# Reading a nanobody interface, swap by swap

The surface this nanobody covers is a patch of helix, neighbouring strands and loops, rich in charged side chains. It belongs to a LysR substrate-binding domain-containing protein from Acinetobacter.

Target sequence: MTNFDITNSERCFKIALTDIGGLYFLPKIYEKLDKIAPNISLEVVSMDMNKLTDWLITGKIDAAICNKNLEDRNINTLKLFQEKYVCLVSNNIKLENNELTLQQFLKENHAIVSASTGHNLVENYLNKKGLRRKIKLRVPQFSILNELIEKHNLIVTVPERISLFFESNKNINIYDVPFELPEFDITLHWYKKSSDIAAQKWFIKFLQHTLNNLTI

Starting nanobody: QVQLQESGGGLVQAGGSLRLSCAASGTIVSKRPSGWYRQAPGKERELVAGITRTGGILYADSVKGRFTISRDNAKNTVYLQMNSLKPEDTAVYYCAVRTKGRRLNSLDNLYWGQGTQVTVSS

Every structure and binding outcome here comes from computational prediction, and nothing is measured experimentally. Residues are numbered sequentially along each chain, without an antibody numbering scheme.

At the start, the binder's CDR2 loop lies against the target's helical Glu160, Arg161 and Leu164, while CDR3 reaches Glu167 and the strand around Ile174. Each mutant is compared with the reference, the best design so far.

## 1. Binder position 53

What happens when we change arginine 53 to proline in CDR2? Predicted affinity increases. Arg53 forms salt bridges with the target's Glu160 and Asp176, but sits near the like-charged Lys84. Proline only grazes Glu160, and the binder's Arg102 now bridges to that glutamate, itself approaching Lys84. Relieving a crowd of positive charges, or stiffening the loop, may explain the gain. This mutant becomes the reference.

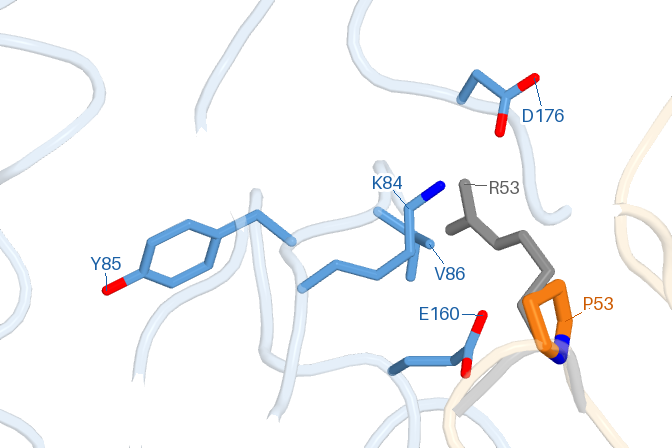
Arginine 53 to proline near the target's Lys84, Glu160 and Asp176, with the old side chain gray, the new one orange and target residues blue. These views use one predicted model apiece and draw its polar contacts as dashes; the text goes by what most predictions agree on, which may be fewer bonds.

## 2. Binder position 52

Next door, what comes of changing threonine 52 to serine? The swap is predicted to diminish binding. Both residues touch the target's Glu160 and hydrogen-bond to it, so the contacts offer little explanation. Serine lacks threonine's methyl group and may fill the space less well. Thr52 stays.

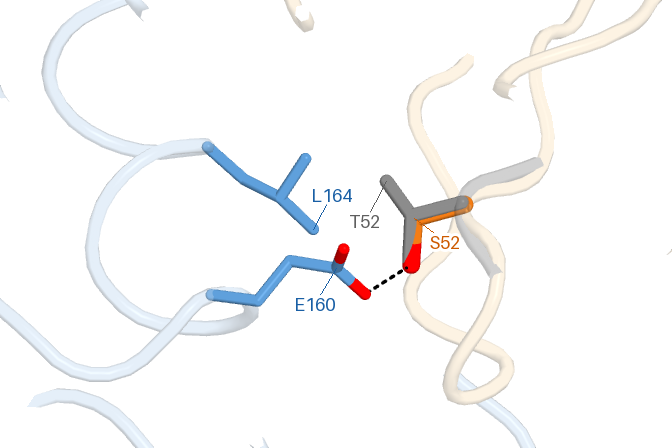
Threonine 52 to serine, with the target's Glu160 and Leu164.

## 3. Binder position 51

How does the interface take isoleucine 51 to glutamate? Predicted affinity is about the same. Neither side chain makes lasting contact with the target, which probably explains why adding a charge to this part of CDR2 matters so little. The reference stands.

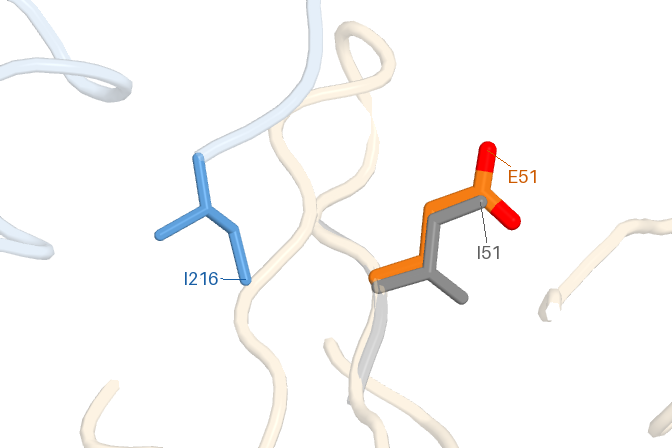
Isoleucine 51 to glutamate, with the target's Ile216.

## 4. Binder position 54

Suppose we change threonine 54 to arginine: how does binding respond? Predicted affinity is lower. Thr54 nestles among the target's Gln82, Glu83 and Lys84, and its side chain hydrogen-bonds to Glu83, Glu160 and Arg161. Arginine keeps the backbone bonds but trades the side-chain ones for a salt bridge to Glu183. That seems a poor exchange, especially beside the positive Lys84 and Arg161. We keep threonine.

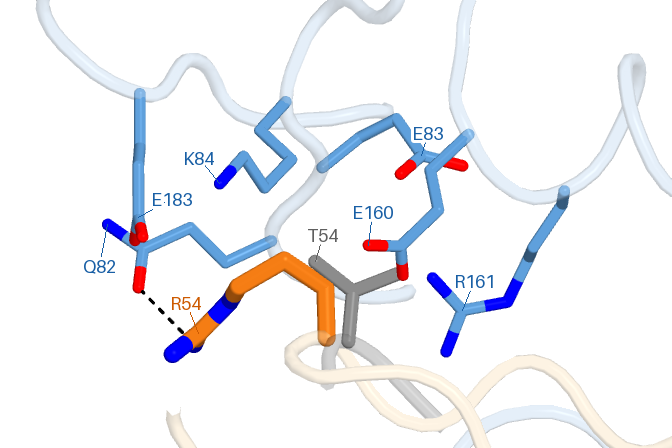
Threonine 54 to arginine among the target's Glu83, Lys84, Glu160, Arg161 and Glu183.

## 5. Binder position 58

What about leucine 58 to glutamine, further along CDR2? This mutant is expected to be a weaker binder. Either residue rests against the target's Glu167. Glutamine may pay to bury a polar amide that finds no hydrogen-bond partner on the target, though the contacts do not settle the matter. Leu58 remains.

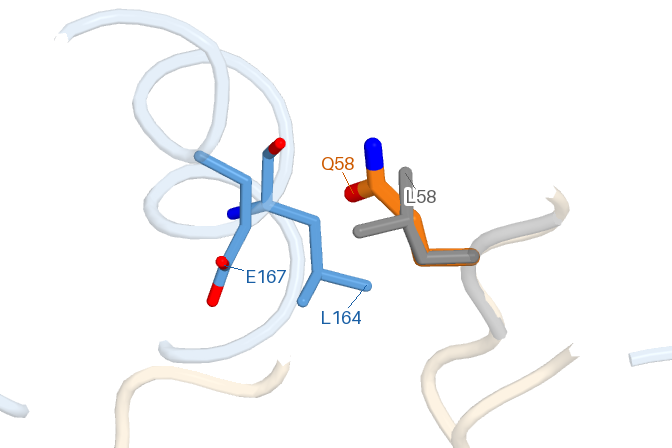
Leucine 58 to glutamine beside the target's Leu164 and Glu167.

## 6. Binder position 54

How does threonine 54 to histidine fare? Predicted binding is essentially unchanged. Histidine loses the side-chain hydrogen bonds to the target's Glu83 and Arg161, but keeps the one to Glu160 and adds another to Glu183. Arginine here gives up that Glu160 bond and carries a full positive charge, and either difference could explain why it does worse. The reference keeps Thr54.

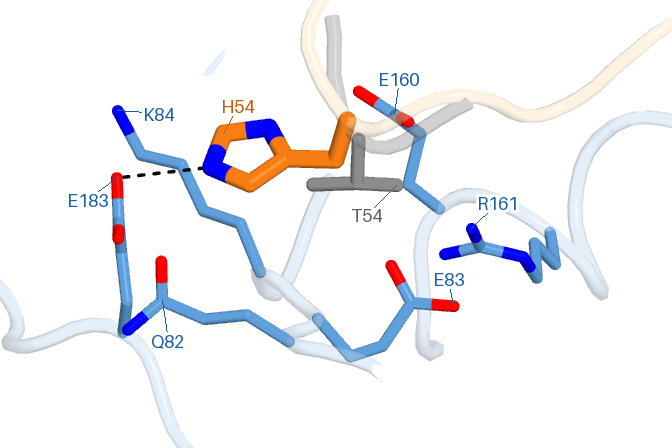
Threonine 54 to histidine, with the target's Lys84, Glu160, Arg161 and Glu183.

## 7. Binder position 100

Turning to CDR3, what does lysine 100 to arginine do? Predicted affinity holds roughly steady. Lysine hydrogen-bonds to the backbone of the target's Asn97, whereas arginine simply leans against that residue. This loop contact appears to accept either long, positive side chain. The swap is not carried forward.

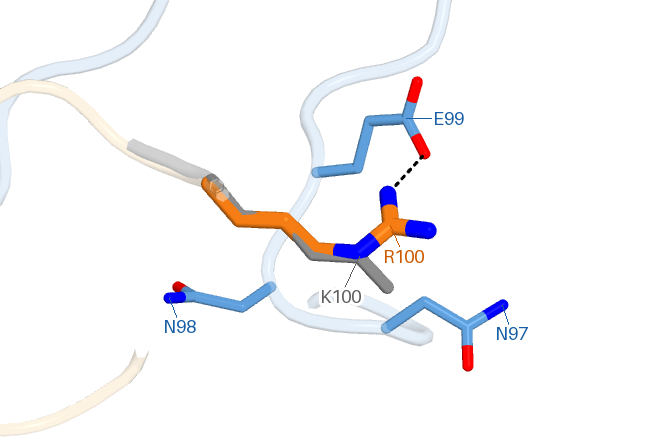
Lysine 100 to arginine by the target's Asn97, Asn98 and Glu99.

## 8. Binder position 56

What follows from glycine 56 to asparagine in CDR2? Predicted affinity decreases sharply. Glycine just brushes the target's Arg161 and Leu164. Asparagine presses against both and hydrogen-bonds to Glu160 and Arg161, but the binder's Thr54 loses its hold on Glu83 and its backbone bond to Glu160. A side chain here probably disturbs the loop's fit at a cost the new bonds cannot repay. Glycine stays.

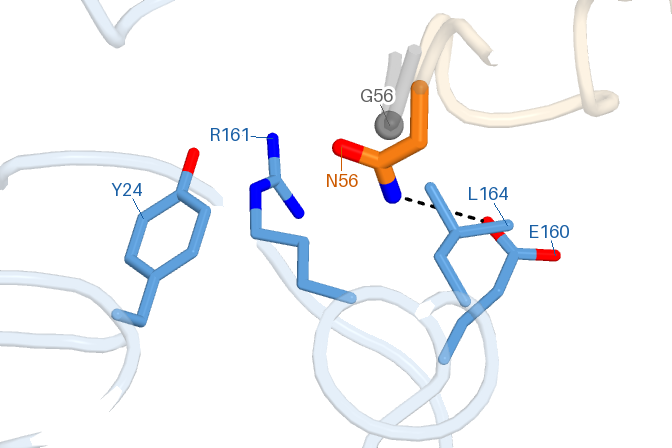
Glycine 56 to asparagine, with the target's Glu160, Arg161 and Leu164.

## 9. Binder position 104

Where does leucine 104 to histidine leave us? This CDR3 swap is predicted to diminish binding. The binder shifts on the target, and the backbone at 104 bonds to the target's Asn173 in place of Glu167. New contacts form along the helix, but the binder's Thr52 loses its bond to Glu160, and Thr54 leaves Glu83 and Lys84. Leucine seems to support the better placement, and we retain it.

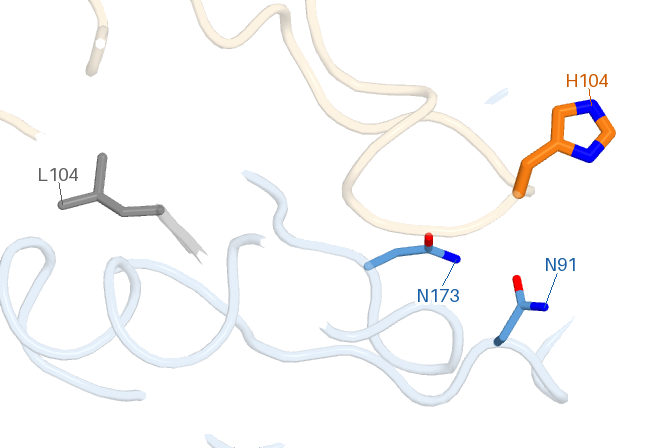
Leucine 104 to histidine, with the target's Asn91 and Asn173 and the old binder laid onto the new pose.

## 10. Binder position 52

And if we change threonine 52 to isoleucine? Predicted affinity is higher. The hydrogen bond to the target's Glu160 goes, but isoleucine lies against Glu160, Arg161 and Leu164, and the binder's Pro53 also settles against Glu160. Charged residues have hydrocarbon stems, and covering these along with the leucine is plausibly worth more than the bond. That would fit serine's poorer result too. The mutant carrying Ile52 and Pro53 is now the reference.

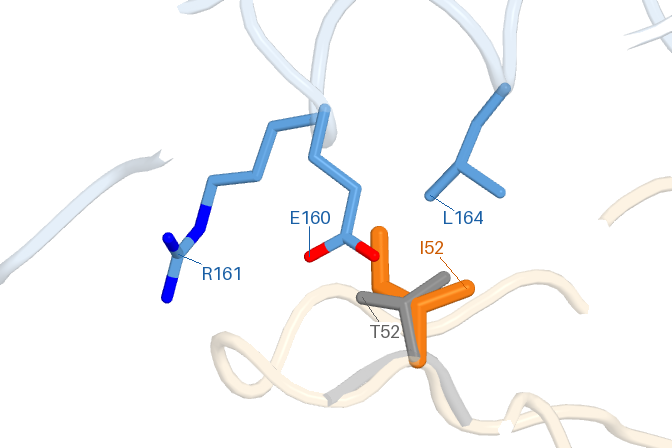
Threonine 52 to isoleucine against the target's Glu160, Arg161 and Leu164.

## 11. Binder position 105

What is the effect of asparagine 105 to tyrosine in CDR3? Predicted affinity hardly moves. Asparagine's side-chain hydrogen bonds to the target's Glu167 give way to contact through tyrosine, while the bond from the binder's backbone survives. The binder's Arg103 loses its bonds to Asn169 and Ile172, but Leu104 gains contact with Glu167. Gains and losses apparently balance, and Asn105 stays.

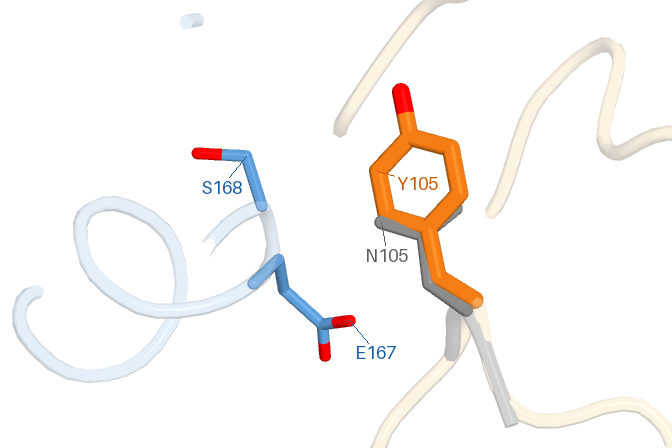
Asparagine 105 to tyrosine beside the target's Glu167 and Ser168.

## 12. Binder position 57

What does isoleucine 57 to threonine mean for CDR2? Predicted binding is much as before. Ile57 touches the target's Thr215 and forms a backbone hydrogen bond with Ile216, at the end of the chain. Threonine loses both interactions and only skims Leu164, suggesting that this tail contributes little. The reference is unchanged.

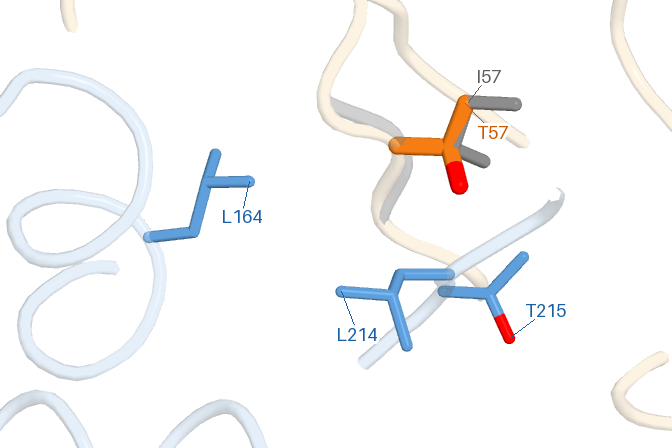
Isoleucine 57 to threonine, with the target's Leu164, Leu214 and Thr215.

## 13. Binder position 102

What happens with arginine 102 to glycine in CDR3? Predicted affinity stays about level. Salt bridges to the target's Glu160 and Asp176 vanish, along with contacts to Val86 and Tyr175, but the backbone hydrogen bond with Ile174 persists. Ending the repulsion from Lys84 may compensate, as may new contacts from the binder's Gly101 to Asn98 and Arg103 to Lys170. Arg102 remains in the reference.

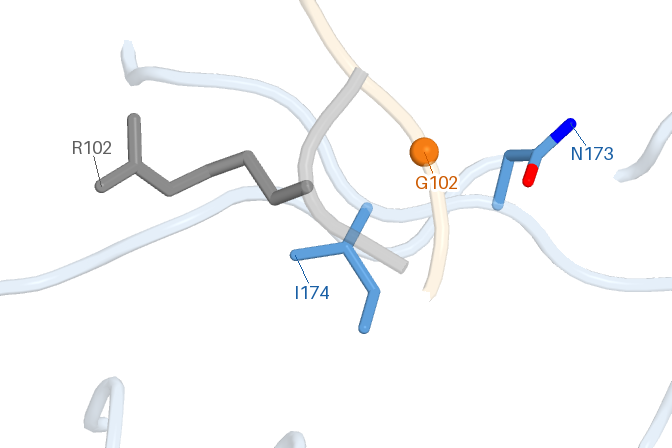
Arginine 102 to glycine, with the target's Asn173 and Ile174 and the old binder laid onto the new pose.

## 14. Binder position 57

How does isoleucine 57 to valine compare? The swap makes no real difference to predicted binding. Valine has only glancing contact with the target's Leu164 and Ile216, and both it and the binder's Tyr59 let go of Thr215. As with threonine, the tail contacts look dispensable. We keep Ile57.

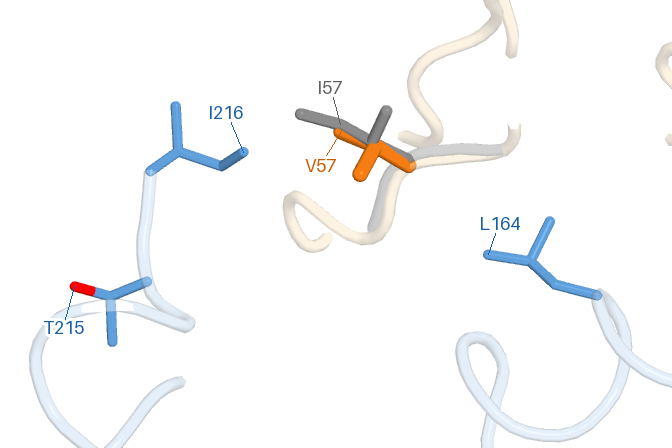
Isoleucine 57 to valine near the target's Leu164, Thr215 and Ile216.

## 15. Binder position 56

What should we expect from glycine 56 to arginine? This is expected to be a much weaker binder. Arginine reaches the target's Tyr24, Arg161, Leu164 and Phe165, and bonds to the backbone of Arg161. Meanwhile the binder's Ile52 loses contact with Arg161, and Thr54 loses a hydrogen bond to it. Like asparagine, it gains contacts while its neighbours lose theirs, suggesting that the loop needs glycine's small size or backbone freedom. Gly56 stays.

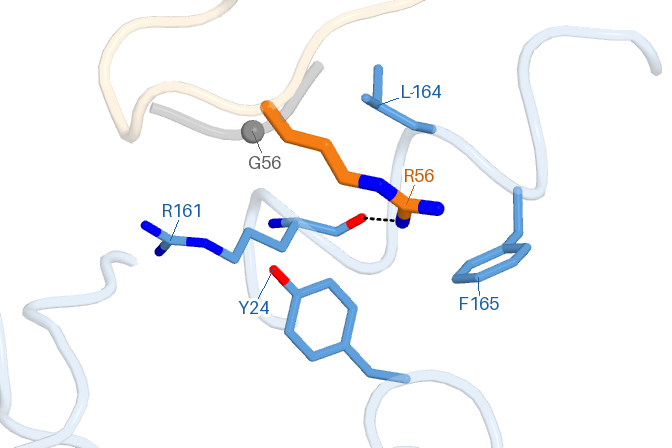
Glycine 56 to arginine among the target's Tyr24, Arg161, Leu164 and Phe165.

## 16. Binder position 103

Does arginine 103 to lysine matter in CDR3? Predicted affinity is nearly the same. Lysine drops the hydrogen bond to the backbone of the target's Glu167, but still bonds to the backbones of Asn169 and Ile172 and lies against Glu167 and Ile174. Either positive tip seems to suit these backbone oxygens. The reference keeps arginine.

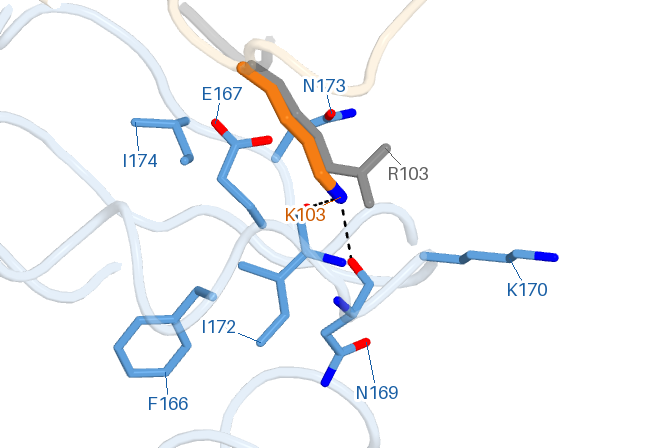
Arginine 103 to lysine, with the target's Glu167, Asn169, Ile172 and Ile174.

## 17. Binder position 52

What results from isoleucine 52 to lysine? Predicted affinity is far lower. Lysine gains a salt bridge to the target's Glu167 and a hydrogen bond to Ser163, but loses contact with Arg161. The binder's Pro53 also leaves Glu160, and Thr54 loses a bond to Arg161. A long, charged chain probably fits badly where a branched hydrocarbon sits snugly. Ile52 is retained.

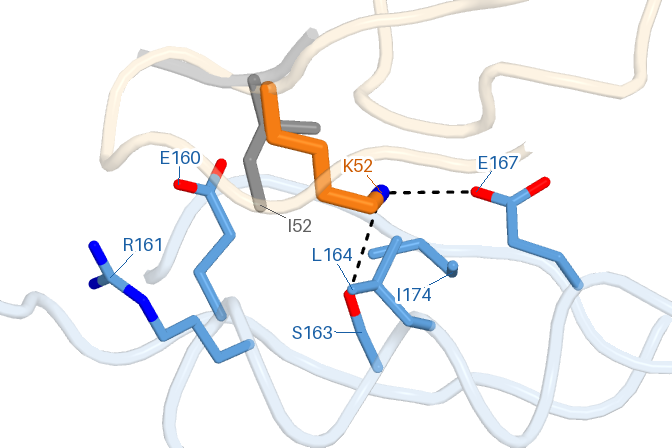
Isoleucine 52 to lysine, with the target's Glu160, Arg161, Ser163, Leu164 and Glu167.

## What this target wants

The best design combines arginine 53 to proline with threonine 52 to isoleucine. Its predicted affinity is far higher than that of the starting nanobody, and its interface is modelled with confidence.

Final nanobody: QVQLQESGGGLVQAGGSLRLSCAASGTIVSKRPSGWYRQAPGKERELVAGIIPTGGILYADSVKGRFTISRDNAKNTVYLQMNSLKPEDTAVYYCAVRTKGRRLNSLDNLYWGQGTQVTVSS

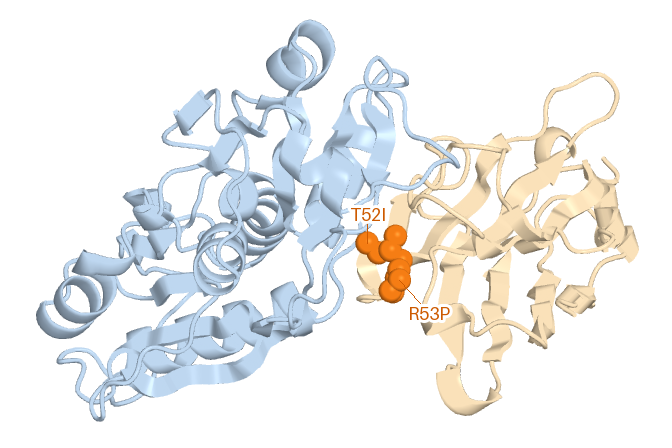
The final complex, with the target pale blue, the binder pale orange and the side chains that differ from the start shown as orange spheres.

The predictions favor a close fit of CDR2 against the target's Glu160, Arg161 and Leu164. In the binder, that means a branched hydrophobic residue at 52, proline at 53, a hydrogen-bonding threonine or histidine at 54, glycine at 56 and leucine at 58.

In CDR3, they favor leucine at 104 and backbone hydrogen bonds to the target's Glu167 and Ile174. Lysine and arginine serve about equally at 100 and 103, and binder positions 51, 57, 102 and 105 tolerate the swaps tried.

Above all, the predictions argue against a side chain at 56 or lysine at 52. They also disfavor serine at 52, arginine at 53 or 54, glutamine at 58 and histidine at 104. Despite the many charges on this surface, a new salt bridge is not expected to make up for disturbing the fit of CDR2.